# Antibody Fv variants against an RmlC-type cupin protein

Target, an RmlC-type cupin domain-containing protein from Pseudomonadota: MIVDENMPNLADIKPEDRRVSNIRNGKFVTLISDGVEDGSVLQLNDDKPLGTGFHIYRMAAGETTVAHQHASDEEFYIIEGDIIDHDVTRYGAGDLVWLRKGTEHTSYSPNGCLIVVYLEA

Starting antibody Fv: VH: EVQLVQSGAEVKKPGESLKISCKGSGYTSKHNFIGWVRQMPGKGLEWMGIINVNYGGSRYSPSFQGQVTISADKSITTAYLQWSSLKASDTAMYYCARLGEGSNAHYWGQGTLVTVSS VL: DIVMTQTPLSSPVTLGQPASISCRSSQSLSKPFFSSGVSWLQQRPGQPPRLLIYDVSKRFSGVPDRFSGSGAGTDFTLKISRVEAEDVGVYYCMQGVGAPPTFGGGTKVEIK

Predicted starting complex, target first:
């Protein structure tokens, strides 16, 4: 009898426990805020309200966001494009941004943008 | 119709202060981005800075930071460009422009000629 | 800052003939997901600039179809298919992709 070391195998991740999408061909869903279109999102965690948690947010060129006050911190990373806040602060590709809860802002995307967002529900 | 109407030409001496204006009409939006552009005599266009007239925030191009003040009065939809102490090298045509999609300057004011000479 | 370099500096053109103006950026303006923010302005003698072309190739409202724009990466072109007397003036390219926005040095179009 050969003695070998029994290494535990990791179980395969179940199909229902994994979702994958790519920003190049993922299905973006229109986000509605206060009855109006407010960009679109690619969001894999559907246990979270749309536009909350971890998601990809997209604005077309010339679009604005609906102003709202955040109940939690908002953090985001600019993949491509630009966003200009109402106070003329500009975020461009590669910028990592943190906004403390309680801030209120409305933004404009001159060139369109694609950003990674984390916003606690 | 979108219109940007600027204040009239100015003849000044070095060391004097000046405030010129750009009044917008014919549009409404959540944001109202007005940029200021300098054109020195016989030269091209230079971006000076931008303001959101609706909220008062401004940002300057690096070469103009600390050289001018950009401000606004939302109640009359007006942007301002201001010098505390003019120099002869400030002699130029100054334009305002409303920015739109792509940060393109979609609409332009008629210009304000500023002449600074001893 | 992104530098925009225009050629030629002056373009004397026979009435009714085409004109072509080039603009080169100091870095690529190509974007995988969004169009480049390159525009072309016309400044007629004694007048303010006006927008002709935005997003590389889209004509602004009221601009005649003899004006067309093209380009990608670092190289952009404005063409006038048949120059008319009213087309005399200085043409500028402008980029709004990076901050701050920047202009080309201008190209003077004149009738010879």

The site spans several target strands and adjoining loops. The heavy chain covers target T64, I84, H86, V88, T106 and Y108. The first light-chain CDR loop sits on target E80, reaching I23, R24 and L114, while the third hydrogen-bonds to target R90 and N111.

Binder residues are labelled heavy or light, and numbering is sequential along each chain rather than by an antibody scheme. All structures and binding outcomes are computational estimates, and none has been measured.

## Trial 1: heavy Y55S

Heavy Y55, in CDR-H2, rests against target H86 and T106. With heavy Y55S, the predicted affinity for the target falls sharply. The variant cannot be placed reliably on the target, so its contacts are unknown. Serine is probably too small and polar to cover this patch. The starting design remains the current lead.

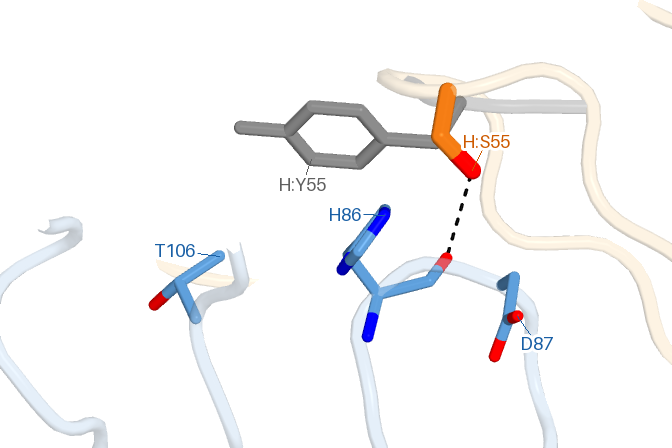
Heavy Y55S beside target H86, D87 and T106, with the old side chain gray, the new one orange and target residues blue. The close-ups each come from a single predicted structure, whose polar contacts are dashed; the text counts only contacts that most of the models share.

## Trial 2: light P32E and F34V

In CDR-L1, light P32 only grazes target E80, while light F34 lies against target E80, G112, C113 and L114. Probably, light P32E with F34V leaves the Fv binding far more tightly, as modelled, and this variant becomes the current lead.

Light E32 forms a salt bridge with target R24 and a backbone hydrogen bond to E80. Light V34 trades target L114 for G81, and light S35 gains a backbone hydrogen bond with target N111. Charge pairing and a better-seated loop may both contribute, but neither replacement is tested alone.

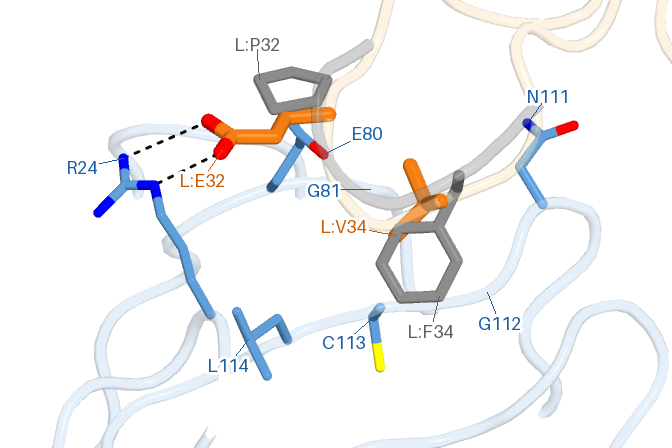
Light P32E and F34V with target R24, E80, G81 and N111 through L114.

## Trial 3: heavy I51P and G57T

In CDR-H2, heavy I51 makes marginal contact with target V88, as heavy G57 does with target D87 and V88. Once heavy I51P and G57T are introduced, the Fv is predicted to become a far weaker binder than the current lead, and both are dropped.

The Fv docks differently, with heavy P51 making no consistent contact and heavy T57 skimming target Q69. Adding proline and removing glycine both restrict the backbone, so either could distort the loop.

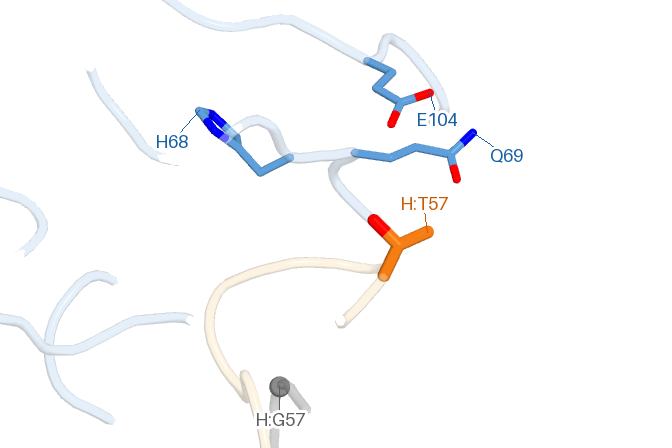
Heavy G57T near target H68, Q69 and E104, with the old binder laid onto the new pose.

## Trial 4: heavy G57A and light F33S

Heavy G57 lies at the edge of target D87 and V88, while light F33 nestles among target I23, R24, E80 and L114. The thing to know about heavy G57A with light F33S is that it weakens the computed interaction, so the current lead stands.

Heavy A57 now meets target D87. Light S33 hydrogen-bonds to target E80 but gives up the ring's packing, and light V34 and heavy K30 also lose hydrogen bonds. The missing ring is a plausible cause, though the alanine may contribute.

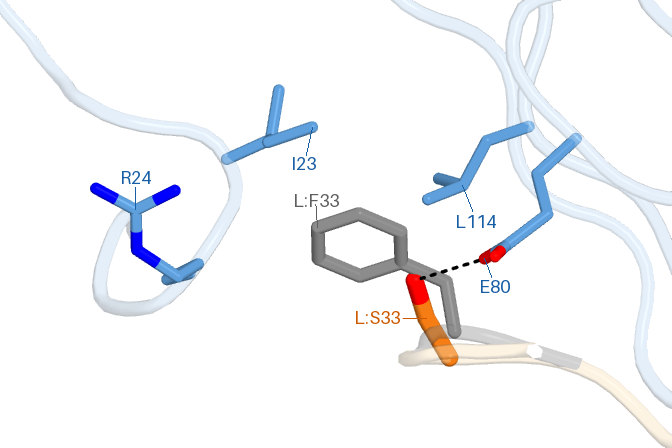
Light F33S with target I23, R24, E80 and L114.

## Trial 5: heavy Y55F

This replacement removes the hydroxyl from heavy Y55, which contacts target H86 and T106. Swapping in heavy Y55F is expected to leave the Fv about as good a binder as the current lead. Phenylalanine keeps the same contacts, suggesting that the hydroxyl adds little. Tyrosine is retained.

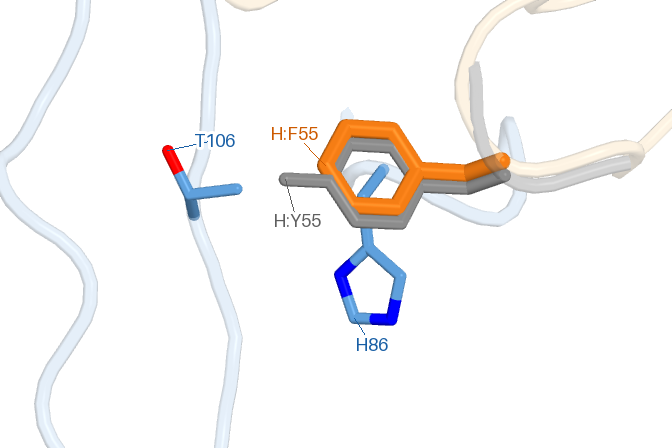
Heavy Y55F with target H86 and T106.

## Trial 6: heavy Y55L

Here an aliphatic side chain replaces the ring lying on target H86 and T106. What happens to predicted binding with heavy Y55L is that it roughly stays put, and the current lead is unchanged. Leucine holds target H86 but no longer T106. Taken with serine and phenylalanine, this suggests that nonpolar bulk against H86 matters more than aromaticity.

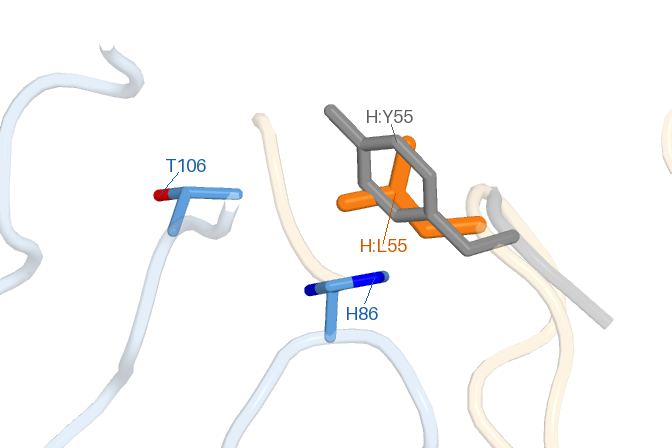
Heavy Y55L with target H86 and T106.

## Trial 7: heavy G100Y and light F33Y

Heavy G100, in CDR-H3, just brushes target Y108, and light F33 occupies the patch around target I23, R24 and L114. With heavy G100Y and light F33Y, modelled affinity falls below that of the current lead, and neither is kept.

Heavy Y100 gains packing against target I84, Y108 and P110. However, light Y33 loses target R24, heavy K30 loses target T65 and T106, and heavy E101 loses target A61. Either enlarged side chain may displace its neighbours enough to outweigh the added contact.

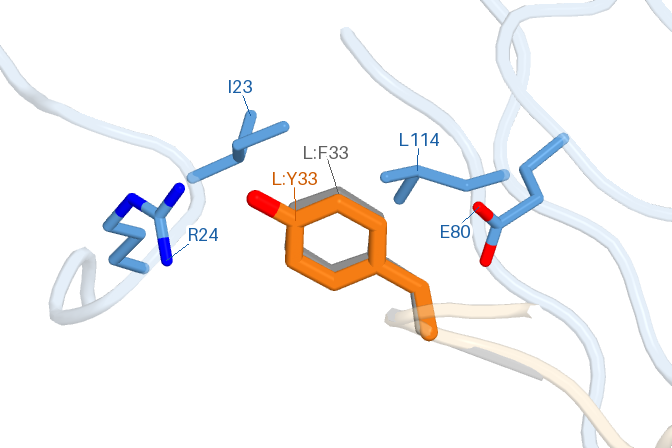
Light F33Y with target I23, R24, E80 and L114.

## Trial 8: light K31Y and V34M

In CDR-L1, light K31 leans on target E80, and light V34 fits against target E80, G81, G112 and C113. Light K31Y with V34M probably leaves the Fv binding less tightly, by prediction, so the current lead holds.

Light Y31 reaches target G81 as well as E80, and light M34 has the same partners as valine. Light G37 gains a backbone hydrogen bond to target N111, while heavy E101 loses target G62. These shifts do not clearly explain the decline.

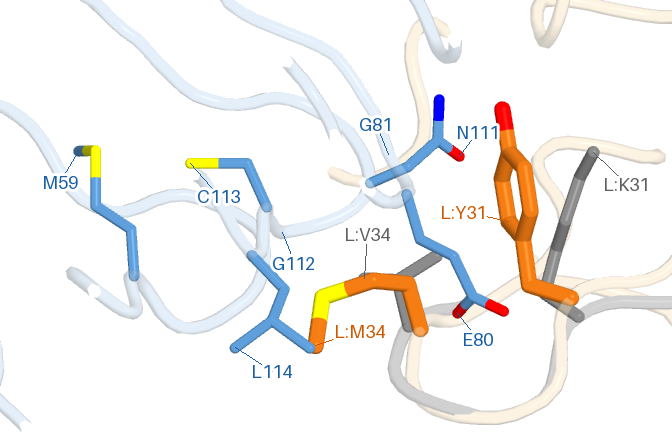
Light K31Y and V34M with target M59, E80, G81 and N111 through L114.

## Trial 9: light G96H and A99K

In CDR-L3, the backbone of light G96 hydrogen-bonds to target R90 and N111, while light A99 scarcely reaches R90. Once light G96H and A99K are introduced, the modelled Fv becomes neither appreciably tighter nor weaker as a binder, and the pair is not adopted.

Light H96 adds a hydrogen bond to target N111, as does the light G98 backbone to target R90. Meanwhile, heavy E101 loses its hold on target A61, G62 and Y108. The gains and losses may cancel.

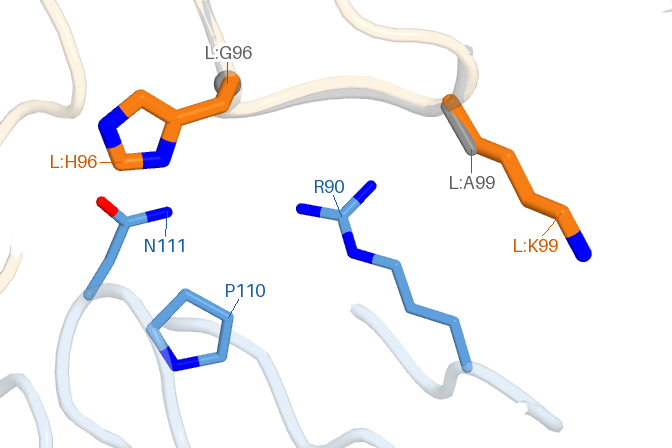
Light G96H and A99K with target R90, P110 and N111.

## Trial 10: heavy R59W and light F33E

Heavy R59, in CDR-H2, sits against target V88, and light F33 against target I23, R24, E80 and L114. The main point about heavy R59W with light F33E is that it weakens the predicted interaction, leaving the current lead in place.

Heavy W59 still contacts target V88, but light E33 stops packing against target I23 and E80. A carboxylate likely suits this partly hydrophobic patch poorly, especially beside acidic E80, although a cost from the tryptophan cannot be excluded.

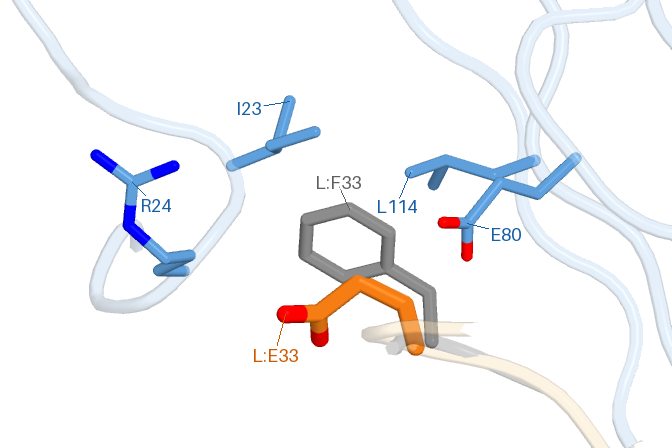
Light F33E with target I23, R24, E80 and L114.

## Trial 11: light A99D

Light A99 has only glancing contact with target R90. Swapping in light A99D is predicted to leave the Fv a stronger binder, and the replacement joins the current lead.

Light D99 now lies against target R90. Opposite charges may help, but no salt bridge is modelled, and lysine here shows no net penalty when paired with light G96H, so that reading is tentative.

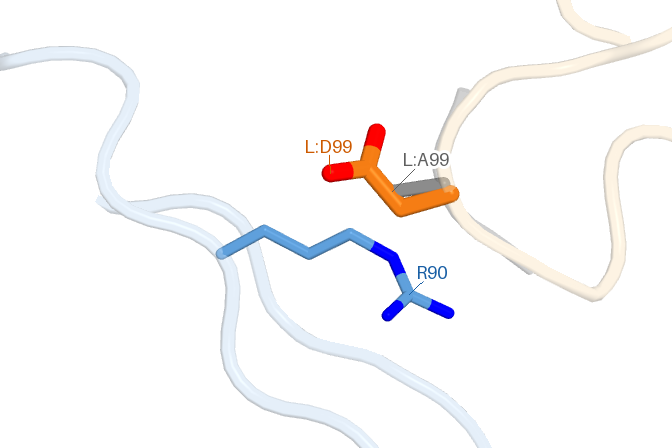
Light A99D with target R90.

## Trial 12: heavy K30R and N104L

Heavy K30, in CDR-H1, hydrogen-bonds to the backbone of target T65, and heavy N104, in CDR-H3, grazes target P110. What happens to computed binding with heavy K30R and N104L is that it stays about level with the current lead, so neither is carried forward.

Heavy R30 keeps that bond, adds another to target T64 and meets T106, while heavy L104 settles on target P110. The contacts do not explain why no benefit follows.

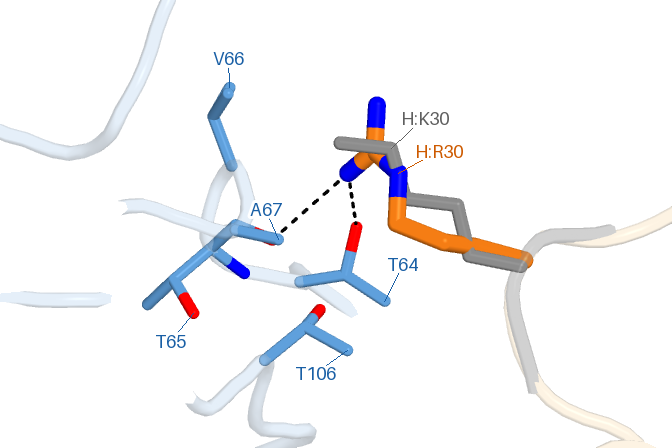
Heavy K30R with target T64 through A67 and T106.

## Trial 13: heavy Y55F

Heavy Y55, on target H86 and T106, is again replaced by phenylalanine, now with light D99 present. With heavy Y55F, predicted affinity stays about where it was. The same packing persists, again suggesting a dispensable hydroxyl, and the current lead keeps tyrosine.

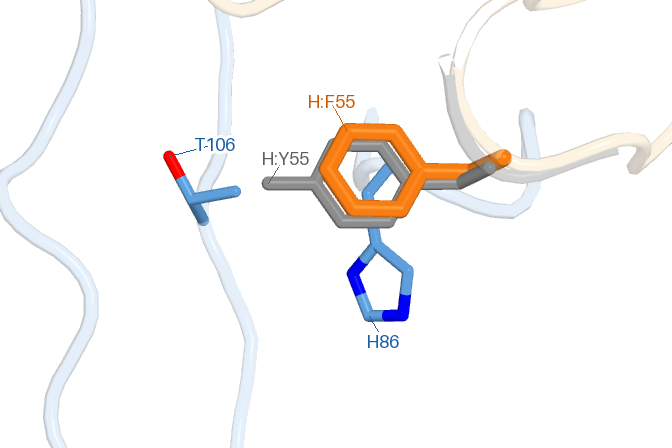
Heavy Y55F beside target H86 and T106.

## Trial 14: heavy L99F and A105F

In CDR-H3, heavy L99 lightly touches target I84 and Y108, whereas heavy A105 has no persistent target contact. Probably, heavy L99F with A105F leaves the Fv binding more tightly, as computed, and both enter the current lead.

Heavy F99 presses against target I84 and P110, while heavy F105 still lacks a steady contact. Heavy S103 gains hydrogen bonds to target D82 and N111, heavy K30 meets target T64, and heavy G100 loses a backbone bond to target Y108. Heavy F99 may fill a hydrophobic gap and heavy F105 may reshape the loop, but their effects are not separated.

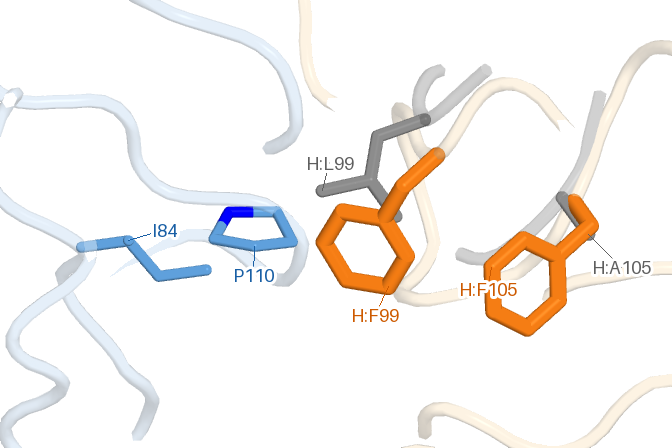
Heavy L99F and A105F with target I84 and P110.

## Light P32E, F34V and A99D with heavy L99F and A105F

The best design overall combines these replacements. It is predicted to bind far better than the start, and its interface is modelled with confidence.

Final sequence: VH: EVQLVQSGAEVKKPGESLKISCKGSGYTSKHNFIGWVRQMPGKGLEWMGIINVNYGGSRYSPSFQGQVTISADKSITTAYLQWSSLKASDTAMYYCARFGEGSNFHYWGQGTLVTVSS VL: DIVMTQTPLSSPVTLGQPASISCRSSQSLSKEFVSSGVSWLQQRPGQPPRLLIYDVSKRFSGVPDRFSGSGAGTDFTLKISRVEAEDVGVYYCMQGVGDPPTFGGGTKVEIK

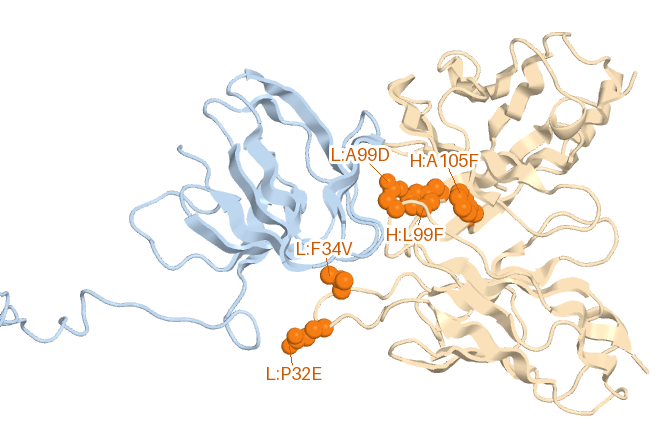
The whole final complex, with the target pale blue, the binder pale orange and side chains that differ from the start as orange spheres.

## What this target wants from a binder

On the light chain, the predictions favor a CDR-L1 backbone that hydrogen-bonds to target E80 and N111. They favor acidic light E32 facing target R24, together with compact light V34 against target G81, G112 and C113. Phenylalanine is preferred at light 33, over target I23 and L114, and aspartate at light 99, beside target R90.

On the heavy chain, they favor a sizeable, largely nonpolar residue at position 55 against target H86, where tyrosine, phenylalanine and leucine all serve. They also favor heavy F99 on target I84 and P110, paired with heavy F105. Heavy H31 and F33 contact target Y108 in both the starting and final models, but their alternatives are untested.

The predictions argue most directly against serine at heavy 55. Paired replacements also count against serine, tyrosine or glutamate at light 33, light Y31 with M34, and especially heavy P51 with T57. Extra contacts alone do not reliably improve predicted binding, particularly when existing ones are lost elsewhere.